The target is large ribosomal subunit protein uL14: MAAARGRGGQVGTKAKVSLGLPVGAVMNCADNSGAKNLYTIACFGIKGHLSKLPSASIGDMILCSVKKGSPKLRKKVLQAIVIRQRRPWRRRDGVFIYFEDNAGVIANPKGEMKGSQITGPVAKECADIWPKVASNAGSVV

The starting nanobody, numbered sequentially rather than by an antibody scheme: QVQLQESGGGLVQAGGSLRLSCAVSGIIISDYMLYWYRQAPGKQRELVAIIIAGDFTYYADSAKGRFTISRDNTKNTVYLQMDNLKPEDTAVYYCNADDNYDDYWGQGTQVTVSS

Computed backbone of the complex, before any changes:
Amino acid sequence: MAAARGRGGQVGTKAKVSLGLPVGAVMNCADNSGAKNLYTIACFGIKGHLSKLPSASIGDMILCSVKKGSPKLRKKVLQAIVIRQRRPWRRRDGVFIYFEDNAGVIANPKGEMKGSQITGPVAKECADIWPKVASNAGSVV
Amino acid sequence: QVQLQESGGGLVQAGGSLRLSCAVSGIIISDYMLYWYRQAPGKQRELVAIIIAGDFTYYADSAKGRFTISRDNTKNTVYLQMDNLKPEDTAVYYCNADDNYDDYWGQGTQVTVSS
């Protein structure tokens, strides 16, 4: 198990993770909001800059649209947090880890989820950053 | 009672500029994702710009380089600066505040760009 660096997993503190989700990528929506997938429109990381990032990794916020799901959700651009990625990354203990899918959950800027349940595991790097996501996670890997 | 009131629309010649304002009461805008949308006749409503916490901004391709979203939390007001306007920008512009739970819309302000 990799340990968080610094003063604990507060928002704005994130270990380096390989970027696995470019703009245009589609991921599963792992929450129970009614969205089935999330199309990545823009990547801002946890703390943005004047220019947007080309890709996202676990724990990052993205702007997204829902391409499959309830009609209400498909009408707006939404914000989401990436909870799983297929692209492997190295944890501080030297272990490489990856998930079988790319997945996100719809959340507001404070990290409060629209849904109340998460299907499948949440990466520890994401859970360390986003307490509200961690509280809805059934497992953290 | 929550109210979003857009102003600053009007008729402008192509190449001109307008600044839209959205005065907000009943909520604190710093807690919300803030949007400008627009809808031209016969078209679906489309995103123009977003500003979120930490003043991160995003622009639709049609708005990039010409439009600037901003906010003033002390006045509880959202702005859209529109420069180098084109006839294709003619639409009703809507201000929207959304925190995934509550979703508030203004009534819109007409922007008309003549050639």
């Amino acid at each position: 198990m990799a340990a968080a660096r610094g003063r604990g997993g507060q928002v704005g503190t994130k270990a380096k993770v390989s970027l696995g989700l470019p703009v245009g990528a589609v991921m599963n929506c792992a929450d129970n909001s009614g969205a089935k997938n999330l199309y990545t429109i823009a990547c801002f990381g946890i703390k943005g800059h004047l220019s947007k990032l080309p890709s996202a990794s676990i724990g990052d916020m993205i702007l997204c649209s829902v391409k499959k799901g309830s009609p209400k959700l498909r009408k707006k651009v939404l914000q989401a947090i990436v909870i799983r990625q297929r692209r492997p990354w190295r944890r501080r203990d030297g272990v490489f880890i990856y998930f079988e899918d790319n997945a996100g959950v719809i959340a507001n800027p404070k990290g409060e989820m629209k849904g109340s349940q998460i299907t499948g595991p949440v990466a520890k790097e994401c859970a360390d950053i986003w307490p509200k996501v961690a509280s809805n996670a059934g497992s953290v890997v | 009672q929550v109210q979003l009131q857009e102003s600053g629309g009007g008729l402008v010649q192509a190449g001109g500029s307008l600044r839209l304002s959205c005065a907000v009461s009943g909520i604190i805008i710093s807690d919300y994702m803030l949007y400008w949308y627009r809808q031209a006749p016969g078209k679906q409503r489309e995103l123009v710009a977003i500003i979120i916490a930490g003043d991160f901004t995003y622009y639709a391709d049609s708005a990039k380089g010409r439009f600037t979203i901003s906010r003033d939390n002390t006045k509880n007001t959202v702005y859209l600066q529109m420069d180098n306007l084109k006839p294709e920008d003619t639409a009703v512009y809507y201000c929207n505040a959304d925190d995934n739970y509550d979703d508030y819309w203004g009534q819109g302000t007409q922007v008309t760009v003549s050639s």

All structures and outcomes here are computed predictions, untested by experiment.

## Charge at position 103

The first variant changes D to H at position 103, where the binder's CDR3 forms a salt bridge with target K76. How does this look for binding? Poor: predicted binding deteriorates sharply, and the nanobody can no longer be placed reliably. A mostly neutral histidine is probably no substitute for a negative charge beside that lysine.

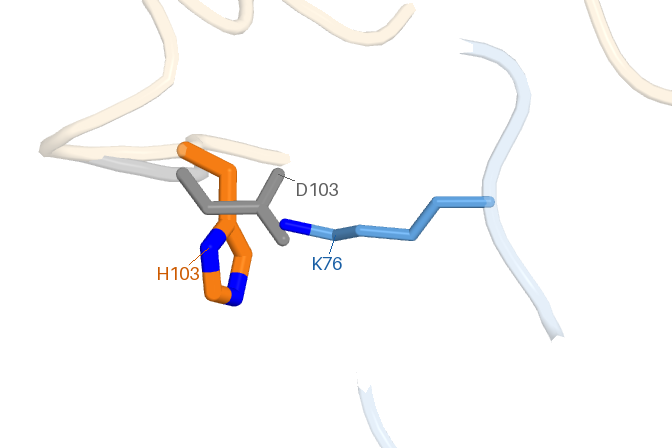
D to H at position 103 near target K76, with the old side chain gray, the new one orange and the target blue. Dashes in these pictures mark polar contacts in a single prediction; some don't hold up in repeat predictions, and the text doesn't count them.

## Serine at position 100

Binder N100, in CDR3, hydrogen-bonds to the backbone of target A107 and rests against N108 and K114. Does N to S at position 100 leave the target more firmly bound? No, less firmly, by prediction. Serine bonds to the target backbone at both A107 and N108, so the contacts do not readily explain the loss.

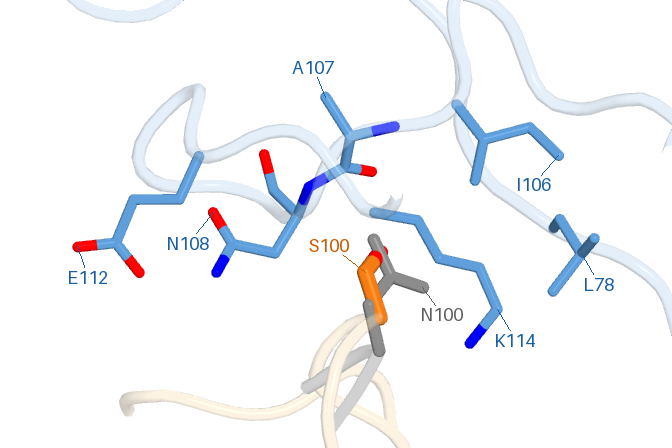
N to S at position 100, with target A107, N108 and K114.

## Tryptophan at position 101

Next door, binder Y101 touches target E112 and hydrogen-bonds to the M113 backbone. Is binding weaker or stronger with Y to W at position 101? Neither, as modelled. Tryptophan keeps the E112 contact without the hydrogen bond, suggesting that bond is dispensable.

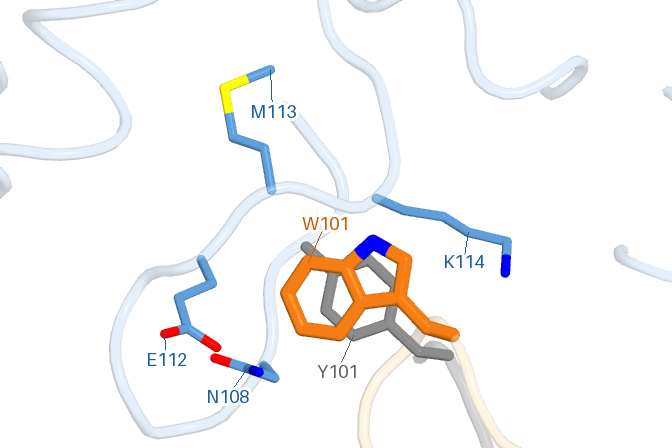
Y to W at position 101, beside target E112 and M113.

## Glutamine at position 101

Would Y to Q at position 101, removing the ring that meets target E112, be a step backward? The prediction is more like standing still. Glutamine keeps the bond to target M113 and gives up the packing, so neither interaction seems essential by itself.

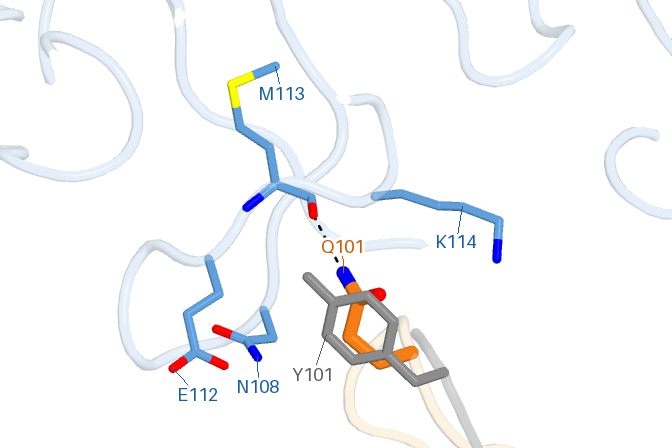
Y to Q at position 101, beside target E112 and M113.

## Positions 58 and 100 together

In CDR2, binder Y58 lies against target I41, A42, K52 and L63, while binder N100 bonds to target A107. How does pairing Y to I at position 58 with N to R at position 100 compare with the baseline, still the starting design? It is predicted to bind far more weakly, with no dependable binding arrangement. Losing the ring or adding a long, charged side chain could be responsible; this variant cannot separate them.

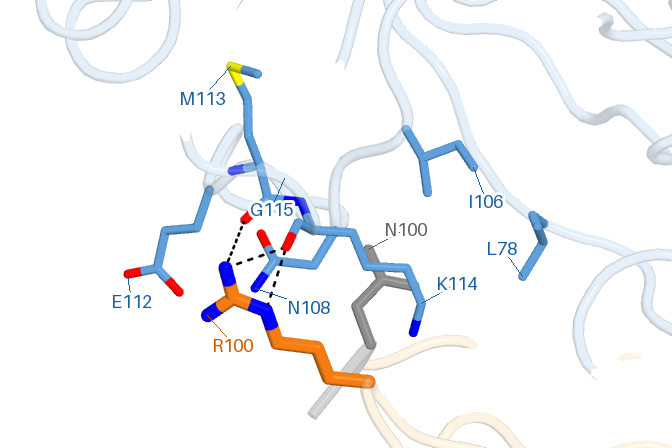
N to R at position 100, one of the two substitutions, with target I106, N108 and K114.

## Leucine at position 100

Changing N to L at position 100 removes the side chain's hydrogen bond to target A107. Is that likely to strengthen binding? Yes, the prediction improves, and this becomes the baseline.

Leucine nestles against target I106, A107, N108 and K114 and keeps the backbone hydrogen bond to K114. Given the serine result, this site seems to reward nonpolar packing over extra hydrogen bonds. Contacts shift elsewhere too: binder I52 meets target Q79, while binder D31 loses its salt bridge to target K110.

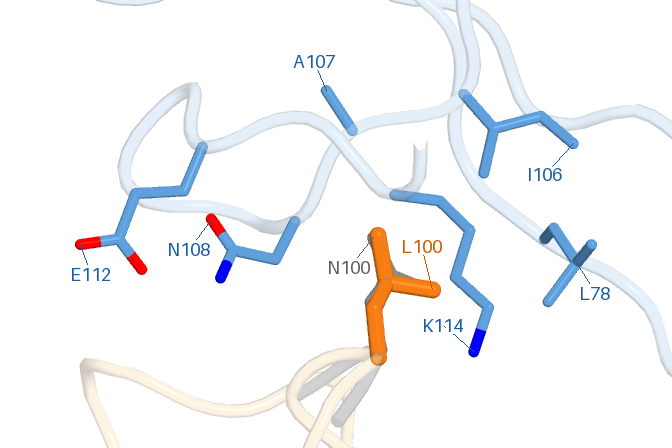
N to L at position 100, among target I106, A107, N108 and K114.

## Histidine at position 58

Binder Y58 now leans on target I41 and L63. How does Y to H at position 58 look? Unremarkable: predicted binding is about the same, and the baseline stays. Histidine keeps both contacts, so a smaller ring apparently suffices.

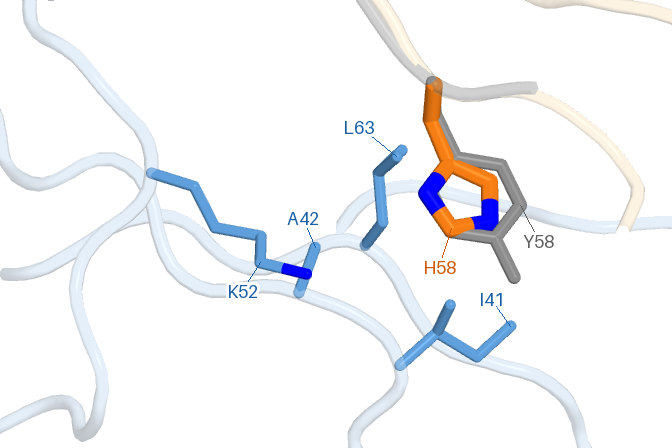
Y to H at position 58, with target I41 and L63.

## Leucine at position 58

Does Y to L at position 58, facing the same target pair, give a firmer hold? No, the expected hold is looser. Leucine reaches target L63 but misses I41. A flat ring probably spans these two strand residues better than a branched chain does.

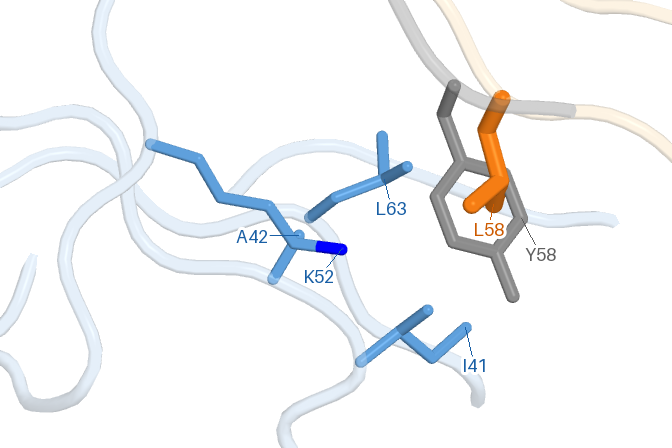
Y to L at position 58, with target I41 and L63.

## Phenylalanine at position 54

Binder G54, in CDR2, only grazes target K47, G48 and H49. Weaker or stronger with G to F at position 54? Stronger, by prediction, and F54 joins L100 in the baseline. The ring meets target W130, and binder A53 gains contact with target P109. The likely benefit is burying nonpolar surface that glycine cannot reach.

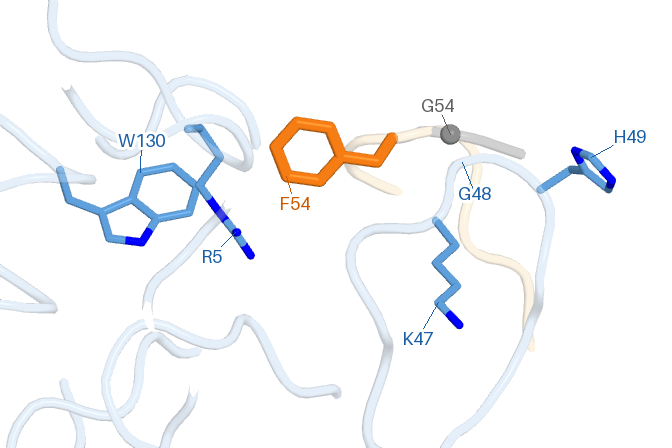
G to F at position 54, with target K47, G48, H49 and W130.

## Positions 52 and 58 together

In CDR2, binder I52 contacts target F44, L63 and Q79, and binder Y58 contacts target I41, A42 and L63. Would I to V at position 52 plus Y to H at position 58 be a step backward? No, it is a predicted step forward, and both enter the baseline.

Valine keeps all three partners, histidine keeps I41 and L63, and binder F56 picks up target A42. Smaller side chains may let the loop settle better. Histidine alone is neutral in an earlier baseline, but valine is never tested alone, so the credit stays with the pair.

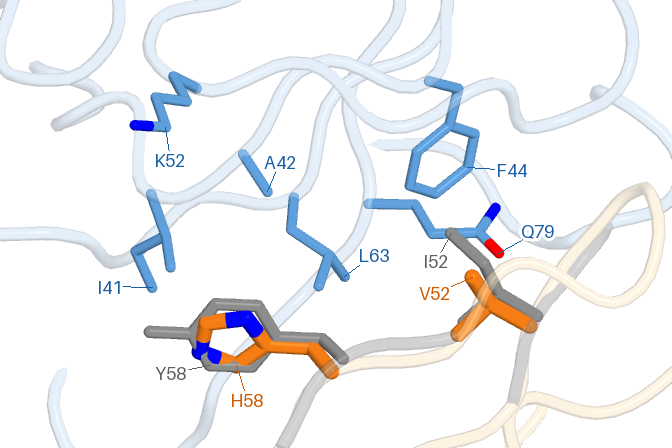
I to V at position 52 and Y to H at position 58, with target I41, F44, L63 and Q79.

## Positions 58 and 101 together

Binder H58 sits on target I41 and L63, and binder Y101 still engages target E112 and M113. How does H to Y at position 58 with Y to F at position 101 compare? It is modelled to bind much as the baseline does, and is not kept. Both rings preserve the packing, and losing the M113 hydrogen bond again seems to cost little.

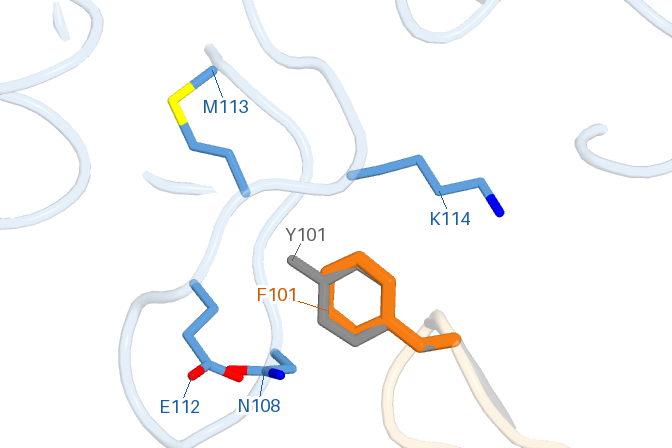
Y to F at position 101, one of the two substitutions, beside target E112 and M113.

## The hydroxyl at position 35

In CDR1, binder Y35 presses against target K76 and hydrogen-bonds to the V77 backbone. Is Y to F at position 35 likely to strengthen binding? No, it is expected to weaken it. Phenylalanine merely brushes V77, and target K76 also loses its hydrogen bond with binder N96 and its packing with binder D98. The hydroxyl probably anchors the ring and helps organize this cluster.

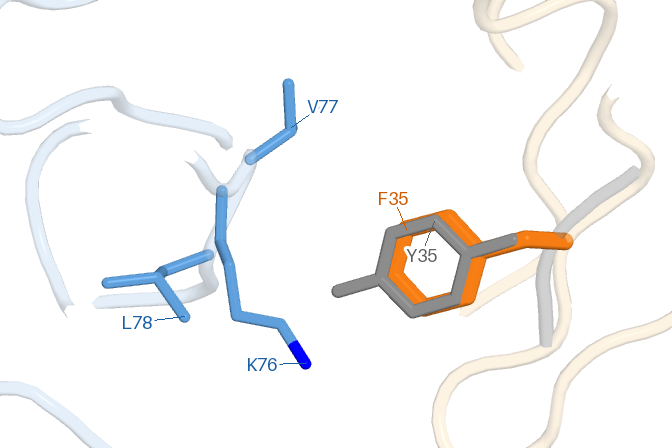
Y to F at position 35, with target K76, V77 and L78.

## Positions 35 and 54 together

Binder Y35 holds target K76 and V77, while binder F54 now rests on target F44. How does Y to T at position 35 with F to V at position 54 look? Very poor: computed binding falls steeply. Neither new residue keeps a consistent contact with the target. Both are probably too short, though their shares of the loss are unknown.

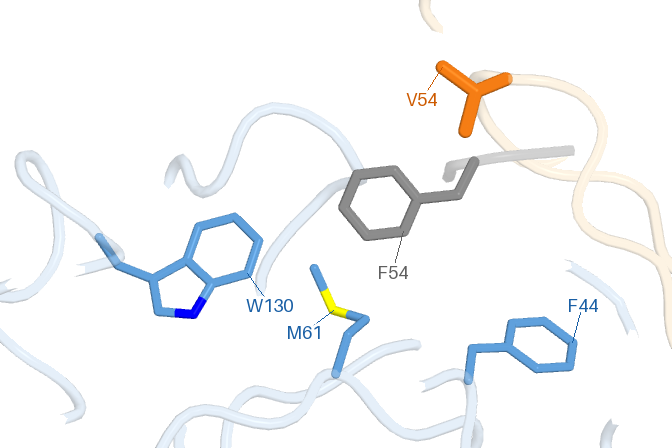
F to V at position 54, one of the two substitutions, with target F44, M61 and W130.

## Tryptophan at position 50

Binder I50, in CDR2, touches target L63. Does I to W at position 50 hold the target more firmly? No, far less firmly, by prediction. Tryptophan adds contact with target V77, but binder M33, Y35 and H58 lose their packing against target L78, K76 and I41, respectively. Its bulk may wedge the surfaces apart.

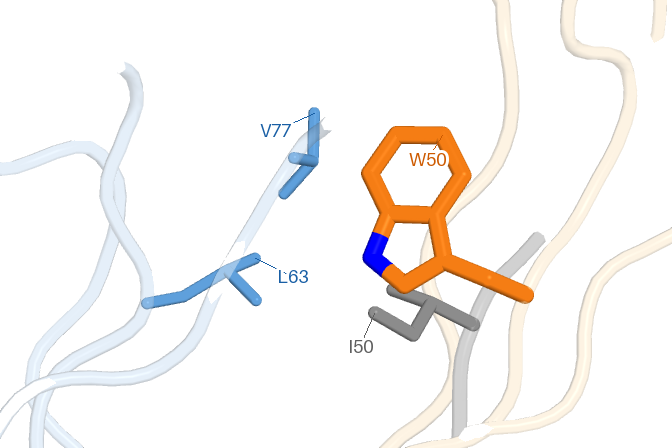
I to W at position 50, with target L63 and V77.

## Tyrosine at position 33

In CDR1, binder M33 fits against target L78, Q79 and P109. Weaker or stronger with M to Y at position 33? Much weaker, as modelled. Tyrosine keeps those partners, reaches target N108 and bonds to the target backbone at Q79 and A107, while binder Y101 loses target E112. These contacts hardly explain so large a drop; perhaps the site needs methionine's flexibility.

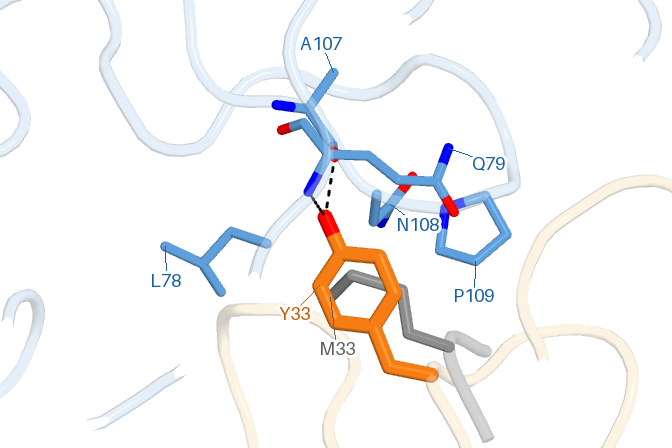
M to Y at position 33, among target L78, Q79, A107, N108 and P109.

## What uL14 wants from a binder

The best design carries I to V at position 52, G to F at position 54, Y to H at position 58 and N to L at position 100. It is predicted to bind far better than the start.

Its sequence: QVQLQESGGGLVQAGGSLRLSCAVSGIIISDYMLYWYRQAPGKQRELVAIIVAFDFTHYADSAKGRFTISRDNTKNTVYLQMDNLKPEDTAVYYCNADDLYDDYWGQGTQVTVSS

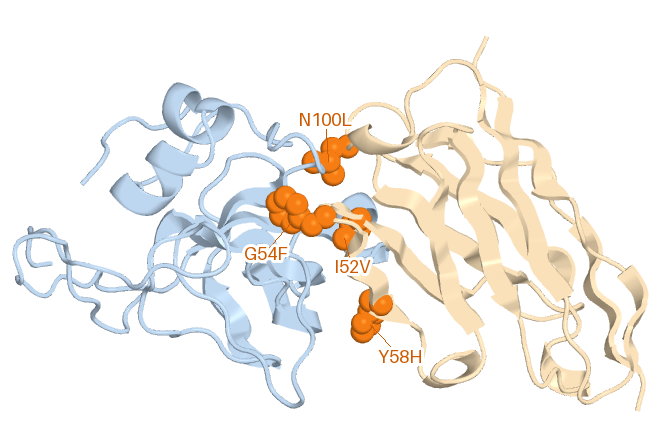
The final complex, with the target pale blue, the binder pale orange and side chains that differ from the start as orange spheres.

The predictions favor a polar network around target K76, including a tyrosine at binder position 35 and an aspartate at 103. Elsewhere they favor well-fitted packing: leucine at binder position 100 beside target I106, phenylalanine at 54 near target F44 and W130, and valine at 52 paired with a ring at 58 over target L63 and I41. Binder position 101 accepts several side chains.

They disfavor serine at binder position 100, leucine at 58, and large rings in place of M33 or I50, where extra contacts come with much weaker predicted binding.